A lone tryptophan, the only aromatic residue in the binding site, sits on a helix of the target, a MarR family DNA-binding transcriptional regulator from Actinomycetes. The rest of the site mixes charged helical surfaces with short loops. The binder is an 87-residue minibinder that meets it mainly through its first helix. Every structure and binding outcome described here comes from computational prediction, and none has been measured.

Target sequence: MEDDSEETGLLWPVFNAFVRVETEVWNALDARLRSEHQLTLGRVETMQVLQDIGPCRVNDIAEALVITVGGVSKIVDRVEAAGHCRRRSHPDDRRSSLVELTPAGRRALARATGTLEAELSARWEGVLTLRQLQQLRTILGRLRPAAPSLTTNEKRNS

Starting binder sequence: SNIRIGYQDRYFFAEIQNDVYLKALERYRELGDRFTDEEARALVERLVKEGVREFHREYPQYDIKELEELMKRNVLEDLEAYKRLQQ

The predicted pose of the binder on its target:
């Protein structure tokens, strides 16, 4: 398969485009969180999971973020050290811990969310229409073979 | 200069980068105008080397010099942004 003969090989260029856009946006979000809030994007994502699903195990967070349990455990340690979450004994299994947001964590997440929304708006508002954003979300959802169904806001027949 | 840190690995890299930034920011807050640009660059370079060594022990596949340049650039840019907000 020759480089010059890969016109039907749009898949590789599309993959590279995904990687480039995601990397640039991830880095920009992380940088703004660092400068404005002294947080990392990983910590904010962790707090978002805790807000969305409530008290849960580290394994649940790792599954939601699609990263290793060891990686999430390190992040949770730092979120806890900042006072933004706490661990407590699991009511049904005292050998495991539940992680939950503190009031300070909920406030920090709210402030950080404003920064995330501002950065995404600055990058994509005026570049994509609302229709194009909805199409993109649908396309990306189709590309995940184990992906959950789209949320209620994206379901046409609900 | 095409270093790309993998999806899993960037989480730890970002934590170390944040640690370096906060240490440098603390020094700037202590000294204010007496913390010269030369001193800031020297401090950041030293902290970056320490932090990258920690990261590289876990992720030895990355080039140390490229990691150092990336983190140094990011931290110095963040310090400059902070200084501008104080003006």

Each trial edits the working design, meaning the best binder so far, and is compared with it.

Trial 1 makes the edit N18->L, which is predicted to improve binding. In the binder's first helix, the asparagine rests against target R34 and T40. Leucine keeps both neighbours and also reaches Q38 and L39 in the same target loop as T40, although binder Y11 loses its contact with the tryptophan, target W26. A branched nonpolar side chain probably fits this loop better than a polar amide does. L18 enters the working design.

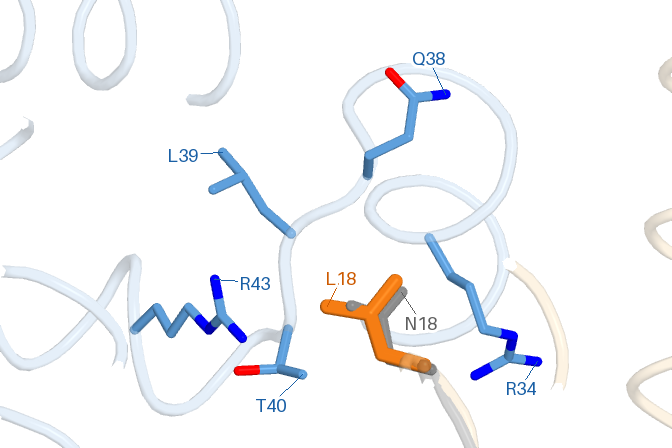
N18->L is shown with target R34, Q38, L39, T40 and R43, with the old side chain in gray, the new one in orange and the target residues in blue. Throughout, dashed lines are the polar contacts of just the one model drawn; the text counts only contacts that most of the models share.

Trial 2, D19->Y, leaves predicted affinity about the same. The aspartate, also in the first helix, forms a salt bridge with target R78, whereas tyrosine finds no lasting partner. Binder Y11 meanwhile regains target W26. The salt bridge may be worth little, as is common for ion pairs open to water. The working design keeps D19.

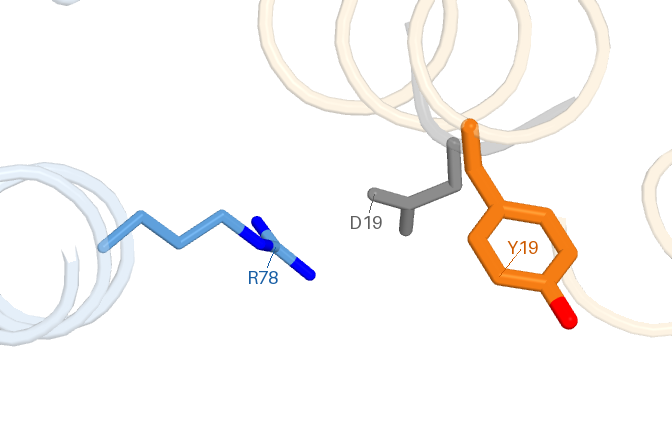
D19->Y is shown beside target R78.

Trial 3 combines Y7->V with D19->Q, and the pair is predicted to be harmless but no help. Binder Y7, in the loop before the first helix, hydrogen bonds to the backbone of target L65 and lies against target I67; valine holds neither contact. Q19 only grazes target R78, while binder Y11 again meets target W26. The lost contacts seem dispensable, though effects within a pair can offset each other. Neither edit is kept.

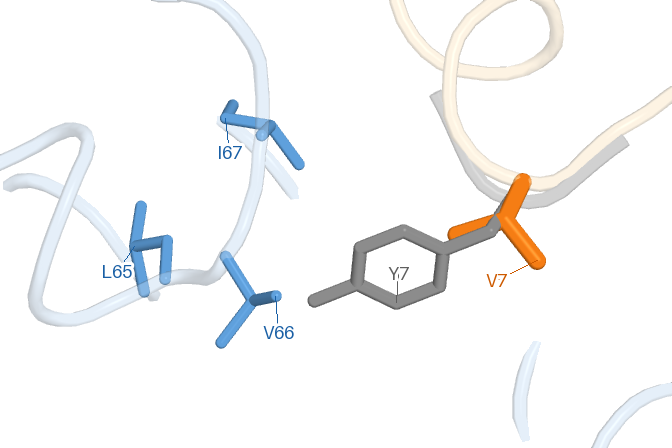
Y7->V is shown with target L65, V66 and I67.

In trial 4, Y21->F brings a predicted gain. This first-helix tyrosine leans on target R34. Phenylalanine touches both R34 and S35 of the target, and L85 in the binder's third helix now meets target E36. The edit removes only a hydroxyl, so a plausible reading is that the less polar ring settles more easily against this target helix. F21 is carried forward alongside L18.

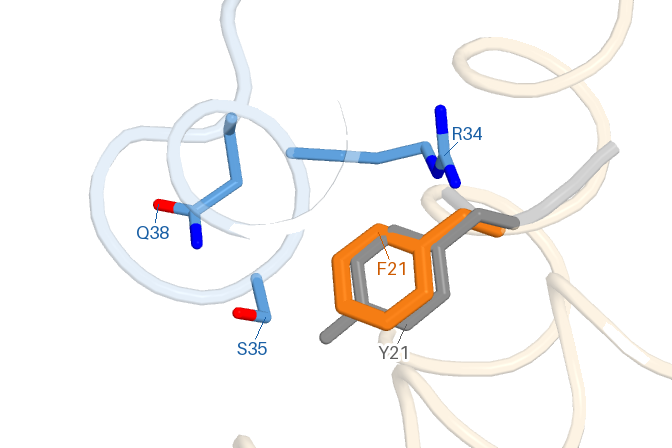
Y21->F is shown with target R34, S35 and Q38.

Trial 5 tries L18->E, and predicted affinity decreases sharply. Where leucine spans target R34, Q38, L39 and T40, glutamate retains only T40. The disturbance spreads: binder A14 leaves target T40, and binder Q17 and F21 leave target R34. New contacts from binder Y11, F12 and E15 to target W26, K74 and I75, respectively, do not compensate. With leucine also outdoing asparagine, this position appears to favor nonpolar packing, and a charge may be costly to shield from water here. L18 stays.

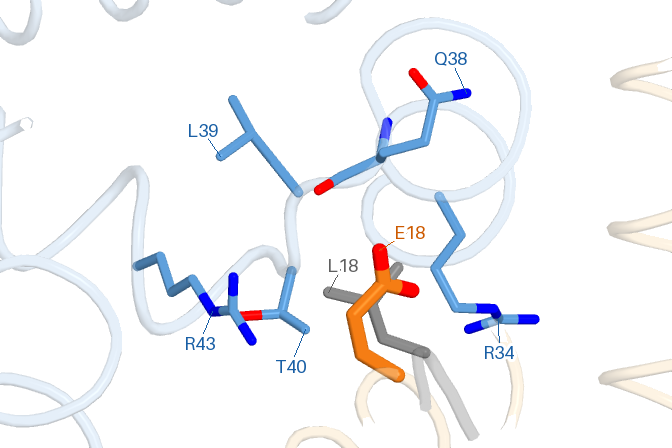
L18->E is shown with target R34, Q38, L39, T40 and R43.

Trial 6 makes D19->Q alone, with no appreciable change in predicted binding. The salt bridge to target R78 gives way to a glancing touch. Since both tyrosine and glutamine are tolerated, the negative charge at binder position 19 seems unnecessary. The working design is unchanged.

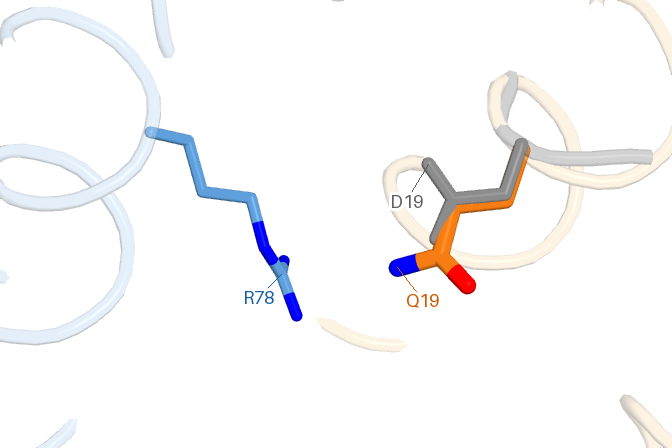
D19->Q is shown beside target R78.

Trial 7, Q17->Y, is predicted to be very harmful. Glutamine in the first helix lies against target R34, and so does the tyrosine that replaces it. The losses are in the binder's third helix, where D78 no longer nestles against target R34 and L85 parts from target E36. The bulky ring may crowd the space around that arginine and hold the third helix away, which shows why it pays to look beyond the edited residue. Q17 is retained.

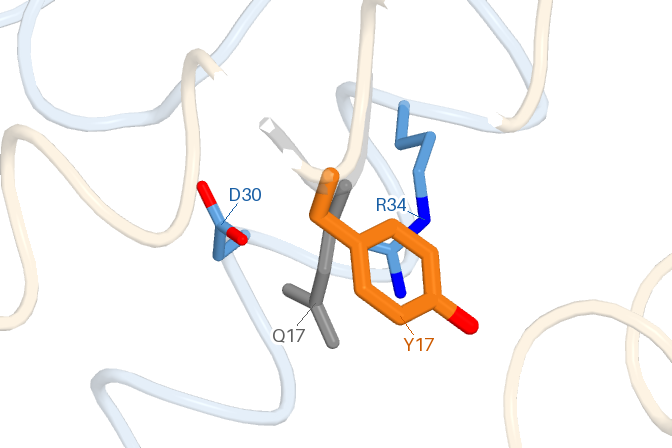
Q17->Y is shown with target D30 and R34.

In trial 8, A14->N is predicted to be neutral. The small first-helix alanine touches target T40, whereas asparagine instead meets target D30 and hydrogen bonds to it. Elsewhere, binder E15 gains a backbone hydrogen bond with target R78, and binder F21 loses target R34. The new bonds may merely offset the lost packing, since polar groups must give up bonds to water to form them. The edit is set aside.

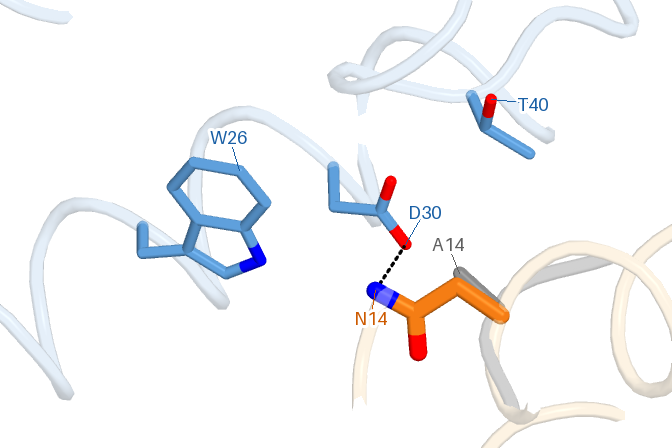
A14->N is shown with target W26, D30 and T40.

Trial 9 introduces L25->F, and the variant is predicted to bind more weakly. Leucine, further along the first helix, only brushes target Q38, and phenylalanine makes no consistent contact with the target. So small a change in contacts does not explain the loss, although the larger ring might fit poorly within the binder itself. The working design keeps L25.

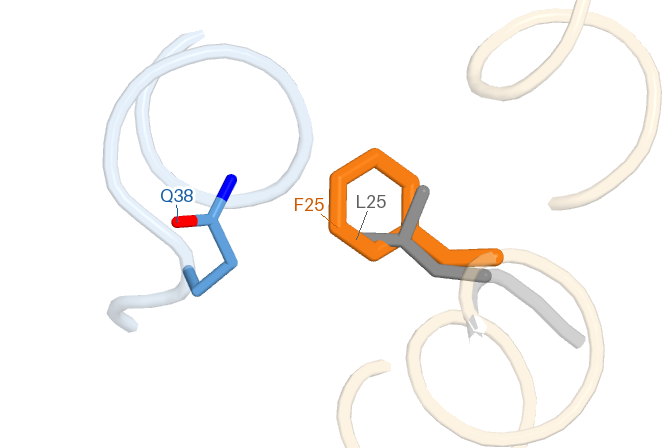
L25->F is shown beside target Q38.

Trial 10 pairs Q8->E with D78->S, and predicted affinity increases. At the start of the first helix, binder Q8 touches target I67 and hydrogen bonds to the backbone of target V66 and T68. Glutamate gives up the V66 bond, keeps the other contacts, and adds packing against T68 and a hydrogen bond to its side chain. A carboxylate is well suited to accepting bonds from both a backbone amide and a threonine hydroxyl.

In the third helix, binder S78 replaces the aspartate's salt bridge to target R34 with a hydrogen bond and stays close against it, while binder Q17 loses contact with that arginine. Either edit, or both, could account for the predicted gain. Both enter the working design.

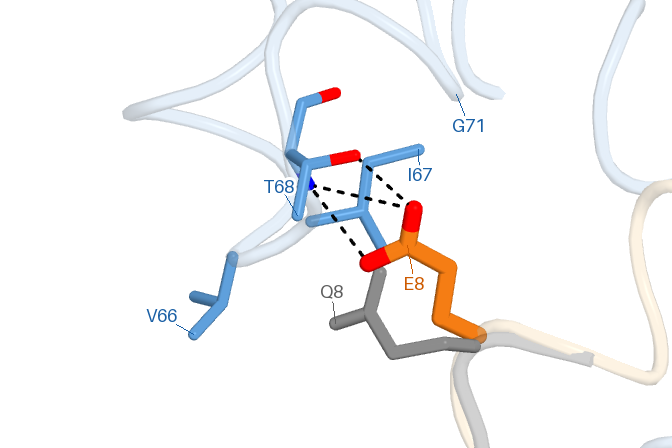
Q8->E is shown with target V66, I67, T68 and G71.

Trial 11, E15->F, produces a large predicted loss. From the first helix, binder E15 hydrogen bonds to target T40 and forms salt bridges with target R43 and R78, fitting closely against each. With phenylalanine, the binder can no longer be placed reliably on the target, so there are no new contacts to interpret. The likely cause is that a nonpolar ring can neither balance the arginines' charge nor replace the hydrogen bond. E15 stays.

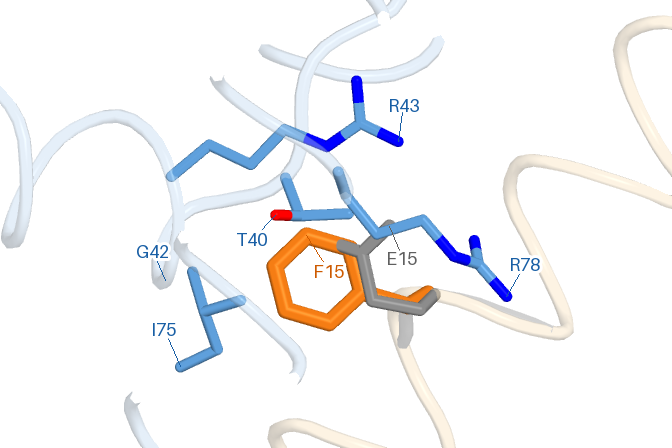
E15->F is laid onto the working design's pose, with target T40, G42, R43, I75 and R78.

Trial 12 makes R10->K and E15->Q together, and they are predicted to impair binding severely. In the working design, R10 of the first helix pairs with target E22 and lies against target W26, while binder E15 engages target T40, R43 and R78. The variant yields no trustworthy arrangement of the complex. Glutamine has nearly the shape of glutamate without its charge, which makes the missing charge a reasonable suspect. However, lysine lacks arginine's flat guanidinium group and may contribute too. Both edits are dropped.

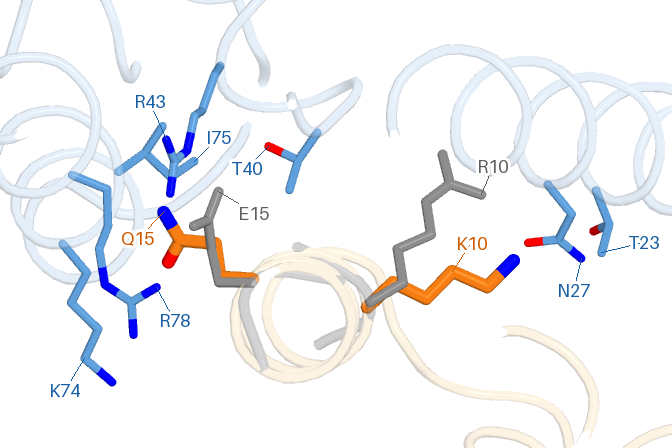
R10->K and E15->Q are laid onto the working design's pose, with target residues including T23, N27, T40, R43 and R78.

In trial 13, L22->S is predicted to be harmless. The first-helix leucine rests on target Q38, and the shorter serine has no stable contact with the target. Predicted binding barely moves, suggesting that this contact is peripheral. With nothing gained, the working design keeps L22.

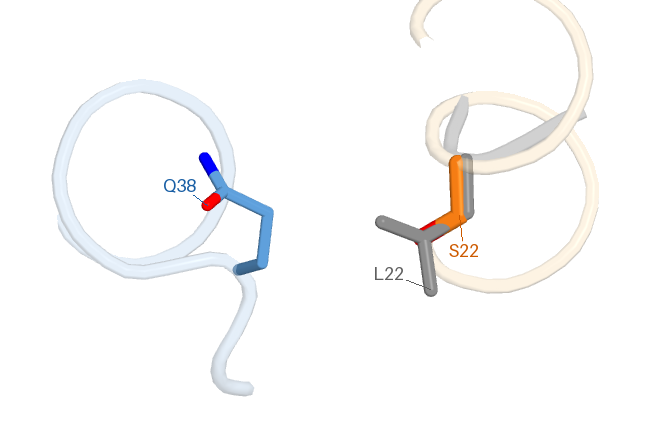
L22->S is shown beside target Q38.

Trial 14 tests R10->F, which is predicted to impair binding. Phenylalanine preserves the contact with target W26 but cannot form arginine's salt bridge with target E22. Arginine probably suits this spot because it offers both a flat surface for the tryptophan and a positive charge for the glutamate. R10 remains.

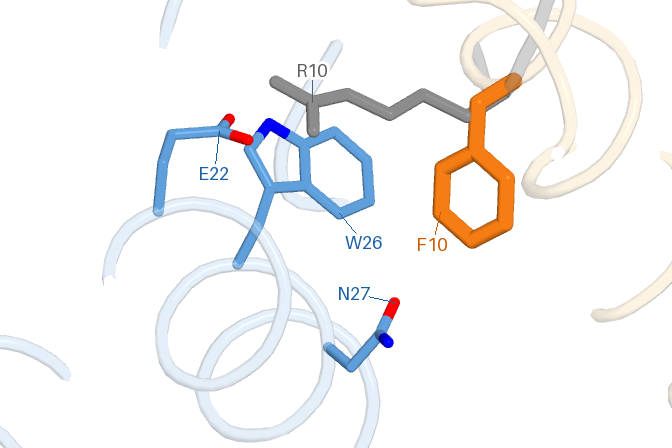
R10->F is shown with target E22, W26 and N27.

With E15->Y in trial 15, the binder is predicted to bind far more weakly. The glutamate that links target T40, R43 and R78 is gone, and once more no dependable binding pose emerges. Tyrosine's hydroxyl apparently cannot stand in for a compact carboxylate. Every variant lacking the charge at this position has fared much worse, and E15 is kept.

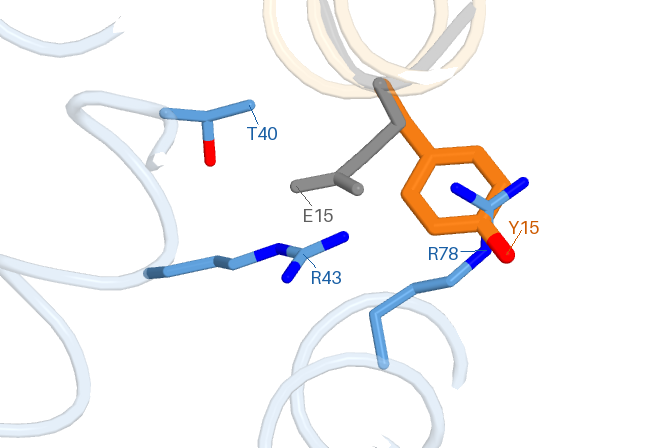
E15->Y is laid onto the working design's pose, with target T40, R43 and R78.

Trial 16 combines Y7->H with A14->S, and predicted affinity is essentially unchanged. Histidine only skims target L65, V66 and I67, losing the tyrosine's hydrogen bond to the L65 backbone. Serine keeps alanine's contact with target T40 and adds a hydrogen bond to target D30, and binder Y11 returns to target W26. As with asparagine at binder position 14, a bond to D30 comes without a net benefit, though the edits could be cancelling here. Neither is adopted.

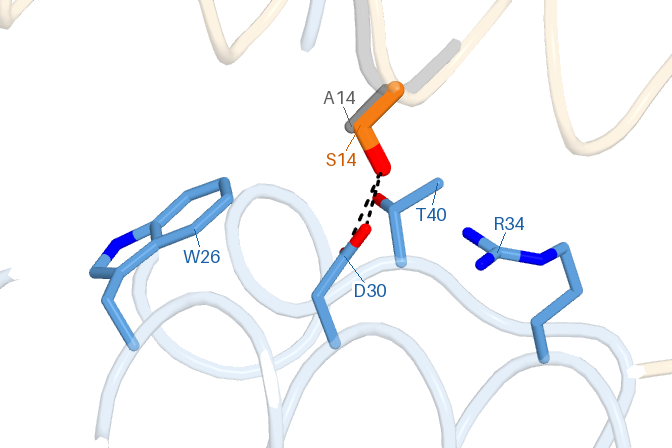
A14->S is shown with target W26, D30, R34 and T40.

Trial 17, L22->R, gives neither a predicted gain nor a predicted loss. Arginine exchanges leucine's packing against target Q38 for a hydrogen bond to the same residue. Nonpolar, small polar and charged side chains all fare alike at this position, so it seems to contribute little. L22 stays in the working design.

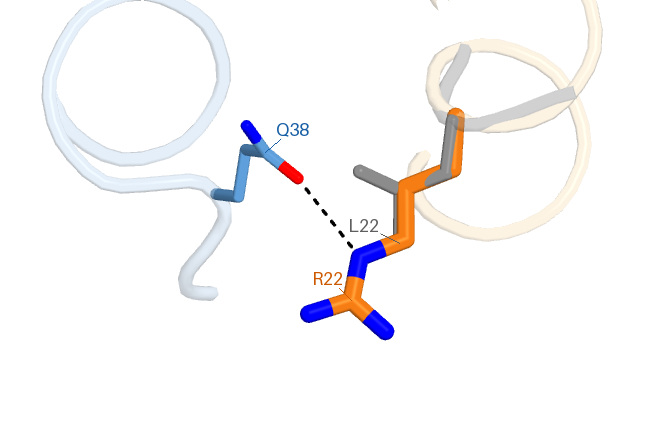
L22->R is shown beside target Q38.

The best design overall is the one reached in trial 10. It carries Q8->E, N18->L, Y21->F and D78->S, has a confidently modelled interface, and is predicted to bind much more tightly than the starting binder.

Final binder sequence: SNIRIGYEDRYFFAEIQLDVFLKALERYRELGDRFTDEEARALVERLVKEGVREFHREYPQYDIKELEELMKRNVLESLEAYKRLQQ

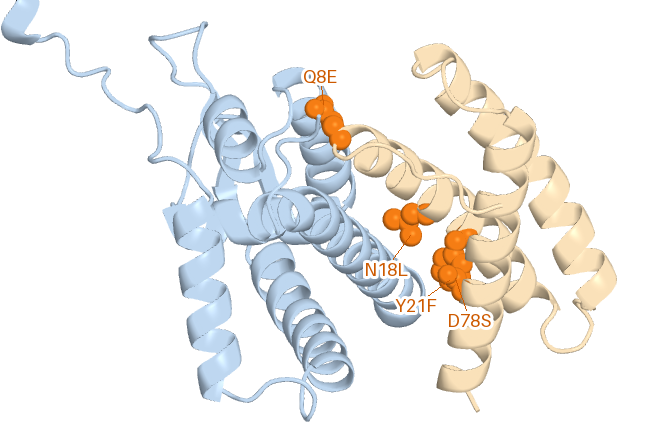
The whole final complex is shown with the target in pale blue, the binder in pale orange and the side chains that differ from the start as orange spheres.

For this target, the predictions favor a binder helix that combines well-placed charges with nonpolar packing. The strongest preference is for glutamate at binder position 15, facing target T40, R43 and R78. They also favor arginine at 10 to serve both target E22 and W26, leucine at 18 against the target loop from Q38 to T40, and phenylalanine at 21 against target R34 and S35. Glutamate at 8, by target T68, and serine at 78, by target R34, are favored as a pair. Binder Y11 sits against target G42, E45 and I75 and hydrogen bonds to E45, but its importance is untested.

Binder positions 7, 14, 19 and 22 tolerate the substitutions tried, with no predicted gain. The predictions argue against removing the negative charge at 15, placing one at 18, trading the arginine at 10 for phenylalanine, or introducing bulky aromatic rings at 17 and 25.